# Designing a minibinder against a universal stress protein

The target is a Comamonadaceae protein from the family of universal stress protein UspA and related nucleotide-binding proteins. The sequence used here may cover just one domain.

Target sequence: MKWLIPVDGSELSIEAVAYALRMAQAGLACELVLVNVQEPATFYELVTLHDAEAIERLAQAAGQDMLAAALERVQAAGLPCSTHVRMGEPVALLLEVLEEEGCEGVIMGSHGRGLIGRTLLGSVSQQMLQHAPVPVTFVKPAPAPEAD

Starting binder, 89 residues: DDDDDEIKKIVKKYIKANENGEKIDDFKPEKLSNGEVIISALDLNGKLKLILESKFAIFILKDMTEEQLVKVLIELYRAIKKILKKEKQ

The two are predicted to dock like this:
């Protein structure tokens, strides 16, 4: 099963990769496509830098850095993996990569802890659920830490 | 086996209800025999989505035939059981 996983360096995106690795260890045949989508340059960056090539290089470097740890974990687990760094609107770019790579599913983090319809999803997660032509899996956030 | 048959019955129930135009959202979630995994369904604009929920993740399956849904749900459930077993060791 070929899974697309958006990776933005957040704990939820790291948990999504970890979940995919646990599914593979449980015997699911898995190939992973890791995608980082860098936000378009802010107004302040455009005004300050005046250099679109520099902005793109910074975005590529940041995206590659965010993917590096996840890629190492996937490779250490022995799974087939490819990576993409894109800059722009997240939903359109994720759907583009999903089609290009022929992914059969998407794994994303979820902000909510409830059943469907009561889960608080971010705007990207909601749009991926609505528009992706493949199954979407939401990884639940970790339980609240124990207070001592 | 018994888990496979349980999943087949649940999928058939939801598919039939959707074909009959019943309100899927009013159906109670089905807890599987292990007590740790729940199957439910959602009707979004007339499109049926089957949901497999575990302690770690929610799988949302859409645009699949009954046969595809049964096959995928059985595979997912078996993997989830192995994960849950390892978590207890």
């Amino acid at each position: 099963m070929k899974w697309l996983i958006p990776v933005d360096g957040s704990e939820l995106s790291i948990e999504a990769v970890a979940y995919a690795l646990r599914m593979a260890q449980a015997g699911l045949a898995c190939e992973l496509v890791l995608v980082n989508v860098q936000e378009p340059a802010t107004f302040y960056e455009l005004v300050t830098l005046h250099d679109a090539e520099a902005i793109e290089r910074l975005a590529q470097a940041a995206g590659q850095d965010m993917l590096a740890a996840a890629l190492e974990r996937v490779q250490a687990a022995g799974l087939p993996c490819s990576t993409h760094v894109r800059m722009g609107e997240p939903v359109a770019l994720l759907l583009e990569v999903l089609e290009e790579e022929g992914c059969e599913g998407v794994i994303m983090g979820s902000h909510g802890r409830g059943l469907i319809g009561r889960t608080l999803l971010g705007s990207v997660s909601q749009q991926m659920l609505q528009h992706a032509p493949v199954p979407v899996t939401f990884v639940k956030p970790a339980p609240a830490p124990e207070a001592d | 086996d018994d888990d496979d048959d349980e999943i087949k019955k649940i999928v058939k129930k939801y598919i039939k209800a959707n074909e009959n135009g019943e309100k899927i959202d009013d159906f109670k979630p089905e807890k599987l025999s292990n007590g740790e995994v729940i199957i439910s369904a959602l009707d979004l604009n007339g499109k049926l989505k089957l949901i497999l929920e575990s302690k770690f993740a929610i799988f949302i399956l859409k645009d699949m035939t009954e046969e595809q849904l049964v096959k995928v749900l059985i595979e997912l459930y078996r993997a989830i059981k192995k994960i849950l077993k390892k978590e207890k060791q």

The site has two parts: a target helix bearing Tyr19, Arg22, Met23 and Ala26, and a stretch from Leu129 to Lys140 that includes a strand. The starting binder lays its second helix against the first part and pairs its fourth strand with the target strand through backbone hydrogen bonds. Every structure here, and every gain, loss or tie, is a computed estimate rather than a measurement.

## Round 1: Ala57Gly

If the binder is edited by Ala57Gly, it is predicted to bind less strongly. Alanine, on the binder's fourth strand, rests against target Tyr19, whereas the glycine variant cannot be placed reliably. Losing the methyl group may both remove a contact and loosen the strand. The starting design remains the running best.

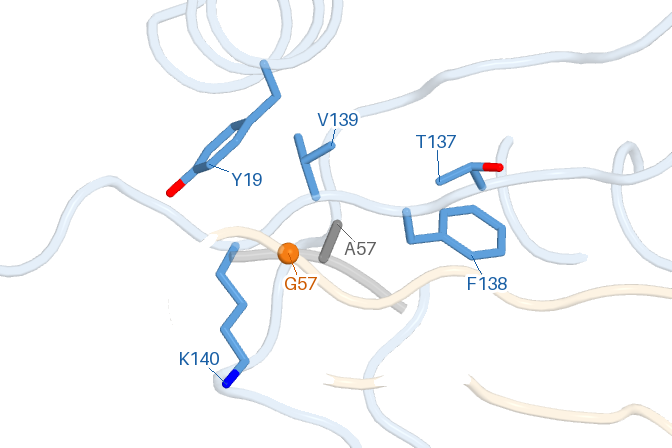
Ala57Gly, with the old side chain in gray, the new residue in orange, and target Tyr19 and Thr137 to Lys140 in blue. These views use one predicted model apiece and draw its polar contacts as dashes; the text follows the consensus of the predictions, so the two can differ.

## Round 2: Lys82Leu

Versus the running best, the Lys82Leu variant is predicted to be the weaker binder. This second-helix lysine touches target Ala26 and hydrogen-bonds to its backbone. A leucine side chain cannot make that bond, which may be why no dependable complex emerges. Lysine stays.

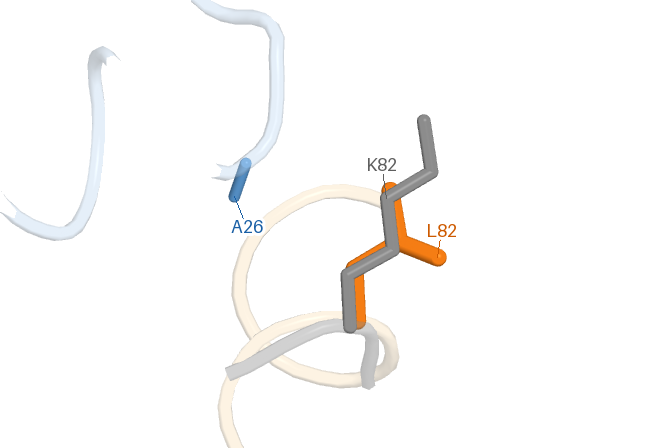
Lys82Leu beside target Ala26.

## Round 3: Ile83Val

Within the binder, the Ile83Val change decreases its computed affinity. Isoleucine reaches from the second helix to target Arg22, Met23 and Ala26. With valine the binding mode becomes uncertain, perhaps because a side chain one carbon shorter fills this patch less well. Isoleucine is kept.

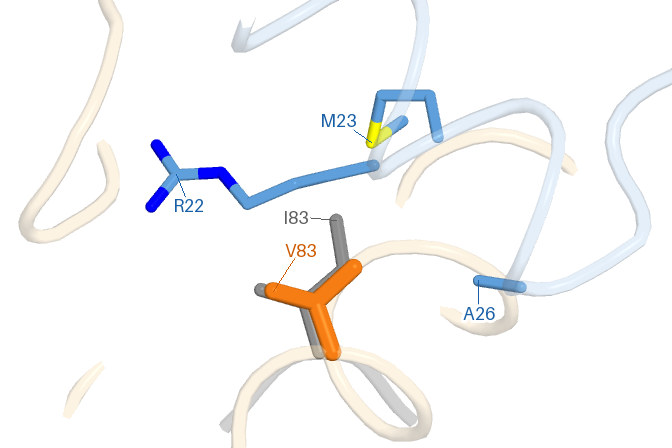
Ile83Val with target Arg22, Met23 and Ala26.

## Round 4: Leu76Gln

In the Leu76Gln variant, predicted recognition of the target is greatly improved over the running best. On the second helix, leucine only grazes target Met23 and Leu28, and glutamine brushes Trp3 and Tyr19 as well. Binder Phe59 shifts from target Tyr19, Met23 and Thr137 to Pro135, while binder Lys62 gains a hydrogen bond to the backbone of target Gln130.

A polar amide may suit this loosely packed spot, though such light contacts do not fully explain so large a gain. This variant becomes the running best.

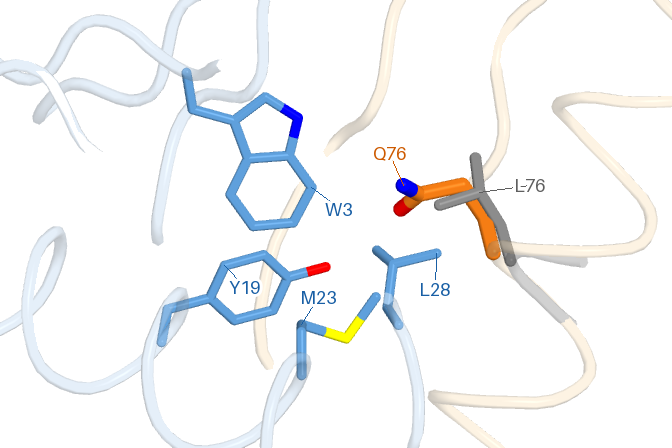
Leu76Gln among target Trp3, Tyr19, Met23 and Leu28.

## Round 5: Ile58Glu + Phe59Leu

Edited by Ile58Glu + Phe59Leu, the binder is expected to bind far less strongly. On the fourth strand, Ile58 pairs its backbone with target Phe138 and contacts Thr119 and Lys140, while binder Phe59 meets target Pro135. The variant finds no convincing placement. Burying a charge along the paired strands could be costly, but the two effects cannot be separated. Both mutations are dropped.

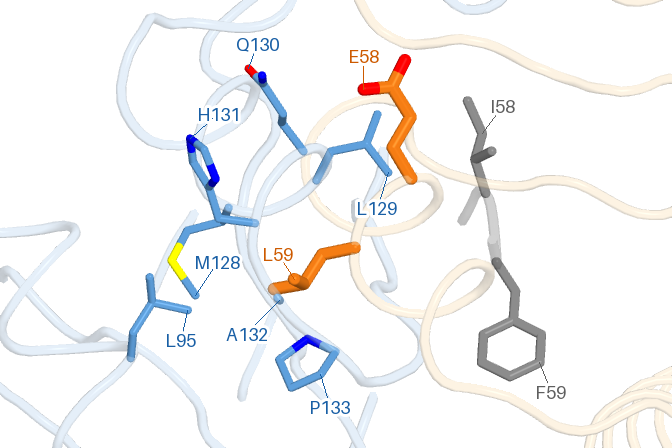
Ile58Glu + Phe59Leu laid onto the earlier design's pose, with target Leu95 and Met128 to Pro133.

## Round 6: Phe59Tyr + Lys62Leu

Against the running best, Phe59Tyr + Lys62Leu is modelled as the weaker binder. Tyrosine preserves the contact with target Pro135. In the following binder loop, lysine hydrogen-bonds to the backbone of target Leu129, Gln130 and Ala132, whereas leucine lies against Pro133, Val134 and Pro135. Binder Leu44 also reaches target Leu129. The added nonpolar contact may not repay the lost bonds, and neither mutation is kept.

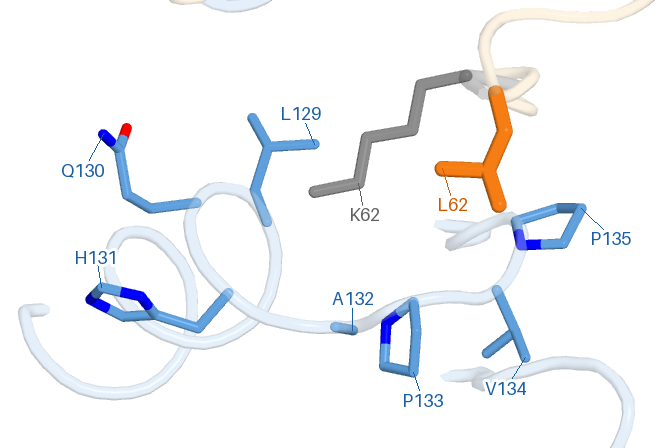
Lys62Leu alongside target Leu129 to Pro135.

## Round 7: Asn45Lys

The Asn45Lys change sharply decreases the binder's predicted affinity. Neither residue at this loop position holds a lasting contact with the target. Elsewhere, binder Met64 and Glu87 engage target Pro135 and Arg22, while links to target Val139 and Gln130 disappear. These shifts do not explain the size of the loss. Asparagine stays.

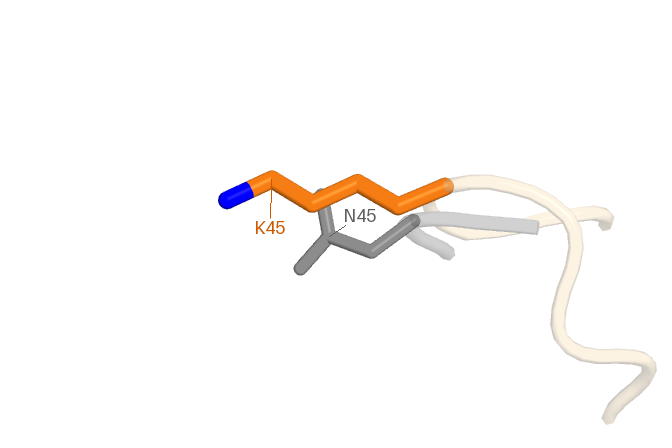
Asn45Lys, with no target residue near enough to draw.

## Round 8: Ile80Thr

In the Ile80Thr variant, computed recognition is about equal to that of the running best. Threonine gives up this second-helix position's contact with target Met23. Possibly in compensation, binder Gln76 hydrogen-bonds to target Tyr19 and binder Met64 meets target Pro135. The running best is unchanged.

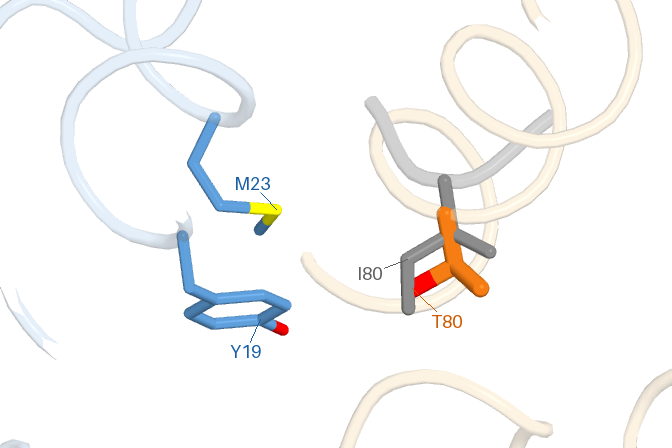
Ile80Thr near target Tyr19 and Met23.

## Round 9: Glu87Asp

If the binder is edited by Glu87Asp, it is predicted to bind about as strongly. Glutamate, near the end of the second helix, only skims target Arg22, and the shorter aspartate makes no lasting contact. This charge pair seems to contribute little. Glutamate is retained.

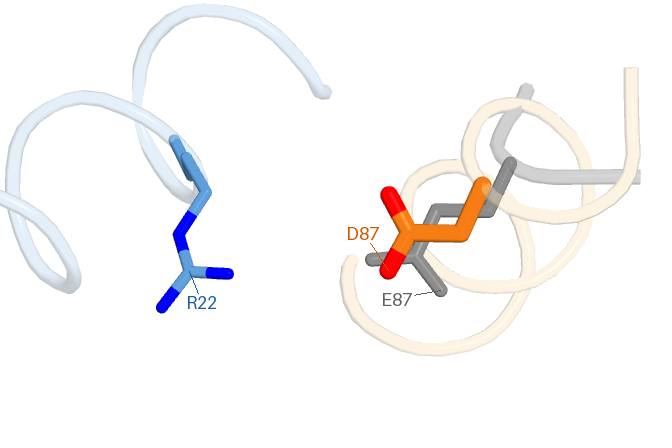
Glu87Asp and target Arg22.

## Round 10: Phe59Ser + Gln76Tyr

Versus the running best, Phe59Ser + Gln76Tyr is expected to be much the weaker binder. Serine removes the strand's aromatic contact with target Pro135, and tyrosine puts a bulky ring where glutamine lightly meets target Trp3, Tyr19, Met23 and Leu28. No reliable complex results, whether from lost packing, crowding or both. The pair is discarded.

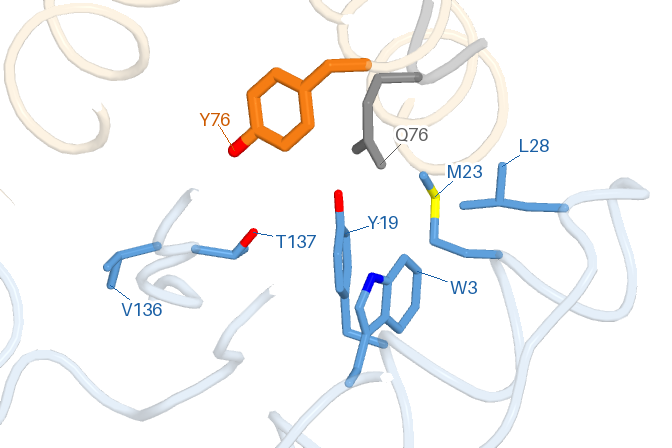
Gln76Tyr laid onto the earlier design's pose, near target Trp3, Tyr19, Met23 and Leu28.

## Round 11: Ala57Met + Ala79Gly

Within the binder, Ala57Met + Ala79Gly lowers the modelled affinity. On the strand, methionine still meets target Tyr19 but exchanges Val139 for Thr137. On the helix, glycine loses target Met23 and only brushes Ala26. Binder Lys62 also trades its hydrogen bonds for one to the backbone of target Pro133. Extra bulk or a more flexible helix could shift the fit, and both alanines stay.

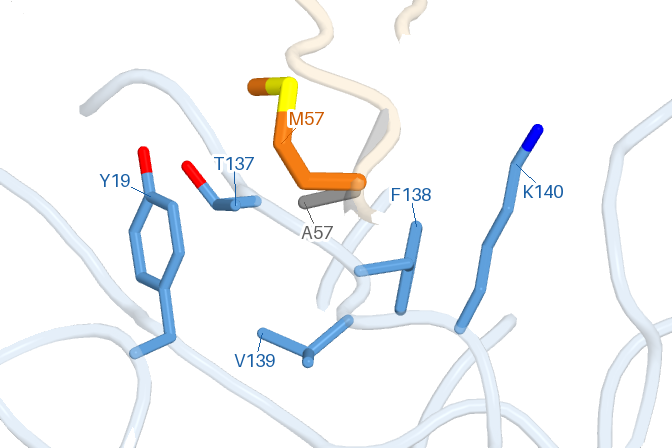
Ala57Met with target Tyr19 and Thr137 to Lys140.

## Round 12: Ala79Val

With Ala79Val, predicted recognition roughly matches that of the running best. Valine keeps the helix's contact with target Met23 and adds Leu28, but binder Ile80 and Ile83 lose target Met23 and Ala26, respectively. With other contacts also coming and going, the larger side chain seems simply to redistribute the packing. Alanine is carried forward.

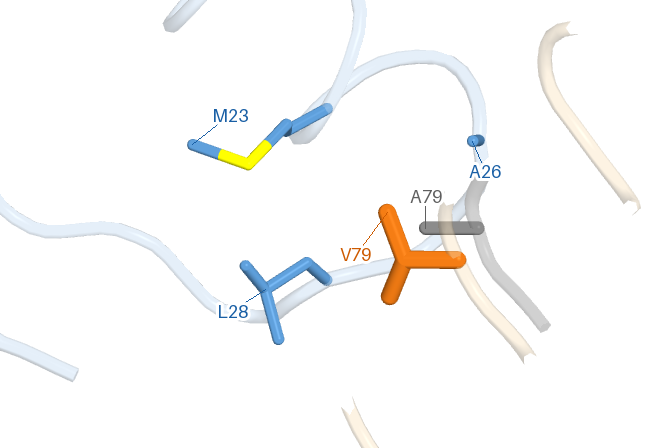
Ala79Val beside target Met23, Ala26 and Leu28.

## Round 13: Leu44Asp + Val72Leu

Edited by Leu44Asp + Val72Leu, the binder is predicted to bind more strongly. On the second helix, Leu72 reaches target Met1, where the shorter valine has no stable contact. Position 44, on the second strand, has none before or after. Binder Lys62 and Met64 gain contacts with target Val134 and Pro135, while links to target Val139 and Gln130 lapse.

The new nonpolar contact is a plausible cause, but neither mutation is tested alone. Both enter the running best.

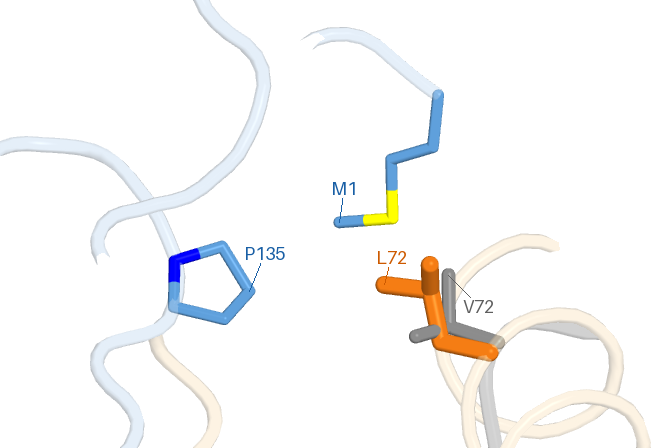
Val72Leu with target Met1 and Pro135.

## Round 14: Gln76Arg + Ile83Pro

Compared with the new running best, Gln76Arg + Ile83Pro is computed to be a far weaker binder. Arginine brings a charge near target Trp3, Tyr19, Met23 and Leu28. Proline, which tends to break helices, replaces the isoleucine resting on target Arg22, Met23 and Ala26. Either could explain why the variant has no well-defined placement, and neither is kept.

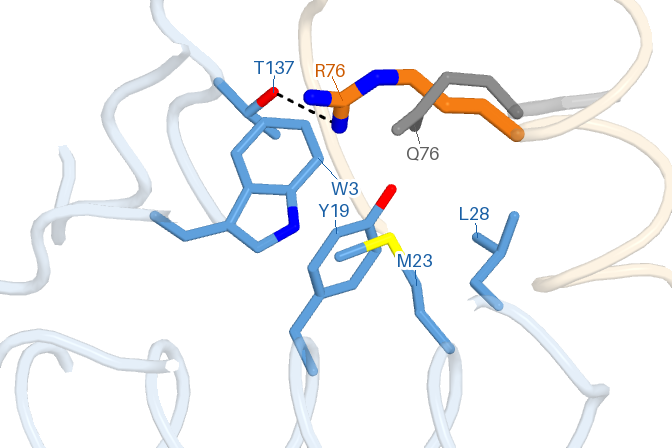
Gln76Arg among target Trp3, Tyr19, Met23, Leu28 and Thr137.

## Round 15: Ser40Val + Leu42Ile

The Ser40Val + Leu42Ile change greatly decreases predicted affinity. Neither second-strand position steadily touches the target, before or after. Binder Lys62 moves from target Ala132 and Val134 toward Gln130, and new contacts form at target Pro135 and Tyr19. The contacts leave the loss unexplained, though the two beta-branched residues might disturb the binder's own packing. The running best stands.

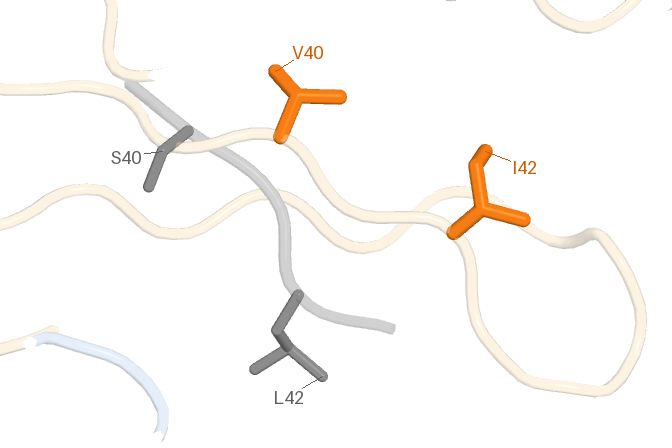
Ser40Val + Leu42Ile, with no target residue close enough to show.

## Round 16: Ala57Tyr + Lys62Leu

In the Ala57Tyr + Lys62Leu variant, modelled recognition is far poorer than in the running best. Tyrosine contacts target Tyr19 and Val139 and hydrogen-bonds to Arg22, but binder Phe56 leaves target Tyr19 and Arg22 for Pro143. Leucine touches target Pro133 and Val134 without lysine's hydrogen bonds. The large ring may displace its neighbour while the loop loses an anchor. Both mutations are dropped.

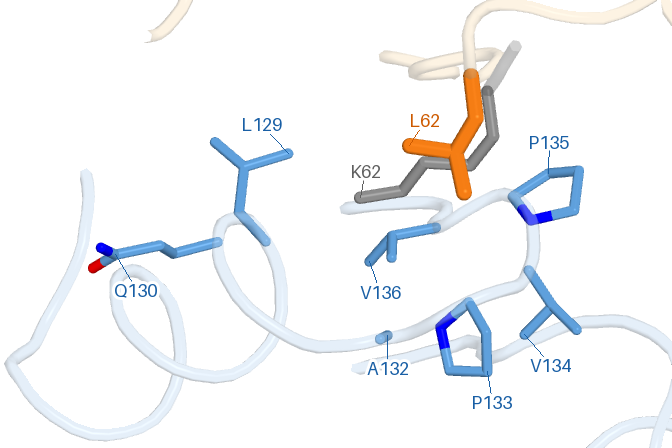
Lys62Leu near target Leu129, Gln130 and Ala132 to Val136.

## Round 17: Glu30Lys + Gln76Leu

If the binder is edited by Glu30Lys + Gln76Leu, it is expected to bind less strongly. Position 30, on the first strand, makes no lasting contact either way. Leucine settles on target Leu28 in place of glutamine's broader, lighter touch, and binder Phe56 loses target Arg22. This agrees with round 4, although the charge reversal may also contribute. Neither mutation is adopted.

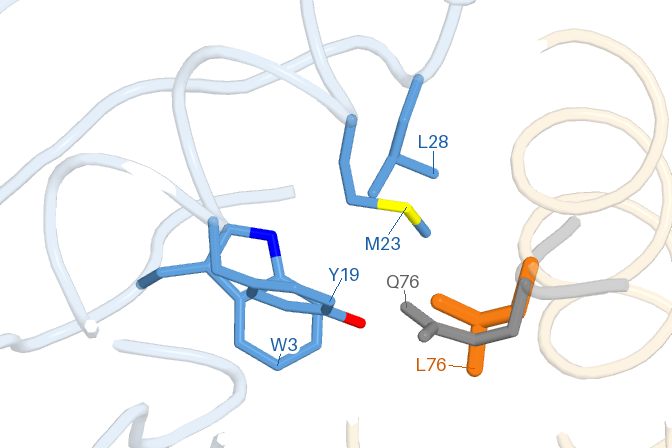
Gln76Leu with target Trp3, Tyr19, Met23 and Leu28.

## Round 18: Ala57Gly + Ile80His

Versus the running best, Ala57Gly + Ile80His is predicted to be the weaker binder. Glycine loses target Tyr19 and only grazes Phe138 to Lys140. Histidine keeps the helix against target Met23 and adds both packing and a hydrogen bond at Tyr19. Given round 1, glycine is the likelier cause of the loss. The running best stays as it is.

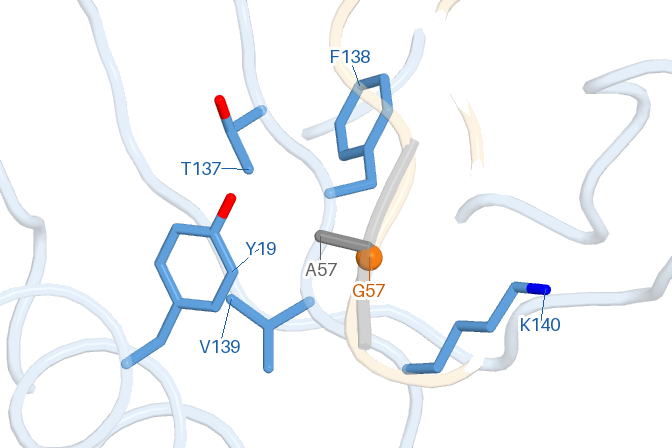
Ala57Gly beside target Tyr19 and Thr137 to Lys140.

## What the target wants

The best design overall comes from round 13. It carries Leu44Asp + Val72Leu + Leu76Gln and is predicted to bind far better than the start, with a confidently modelled interface.

Final sequence: DDDDDEIKKIVKKYIKANENGEKIDDFKPEKLSNGEVIISALDDNGKLKLILESKFAIFILKDMTEEQLVKLLIEQYRAIKKILKKEKQ

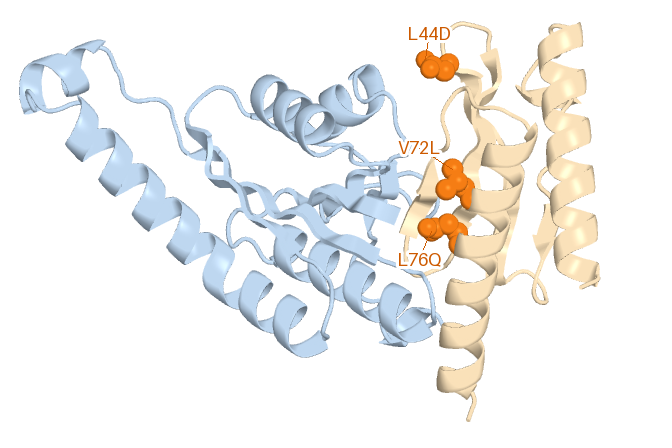
The final complex, with the target in pale blue, the binder in pale orange and the side chains that differ from the start as orange spheres.

The predictions favor a binder that pairs with the target's strand. Binder Phe56, Ile58 and Ile60 make backbone hydrogen bonds to target Lys140, Phe138 and Val136 and add nonpolar packing. Binder Phe59 and Met64 cover target Pro135. Polar contacts flank this stretch: binder Glu53 forms a salt bridge with target Lys140, and binder Lys62 donates hydrogen bonds to the backbone of target Leu129 and Ala132.

Facing the target's helix, the predictions favor a small alanine at binder position 57, glutamine over leucine at 76, lysine at 82 and the full bulk of isoleucine at 83. Leucine at 72, reaching target Met1, is favored together with aspartate at 44. Valine at 79, threonine at 80 and aspartate at 87 are each tolerated without benefit.

The predictions argue against glycine at 57, leucine at 82, valine at 83 and lysine at 45. Bulky residues at 57, glutamate at 58, leucine at 62 and proline at 83 also look unfavorable, though that evidence comes only from paired mutations. Positions outside the interface deserve care too, since mutations there can bring large predicted losses.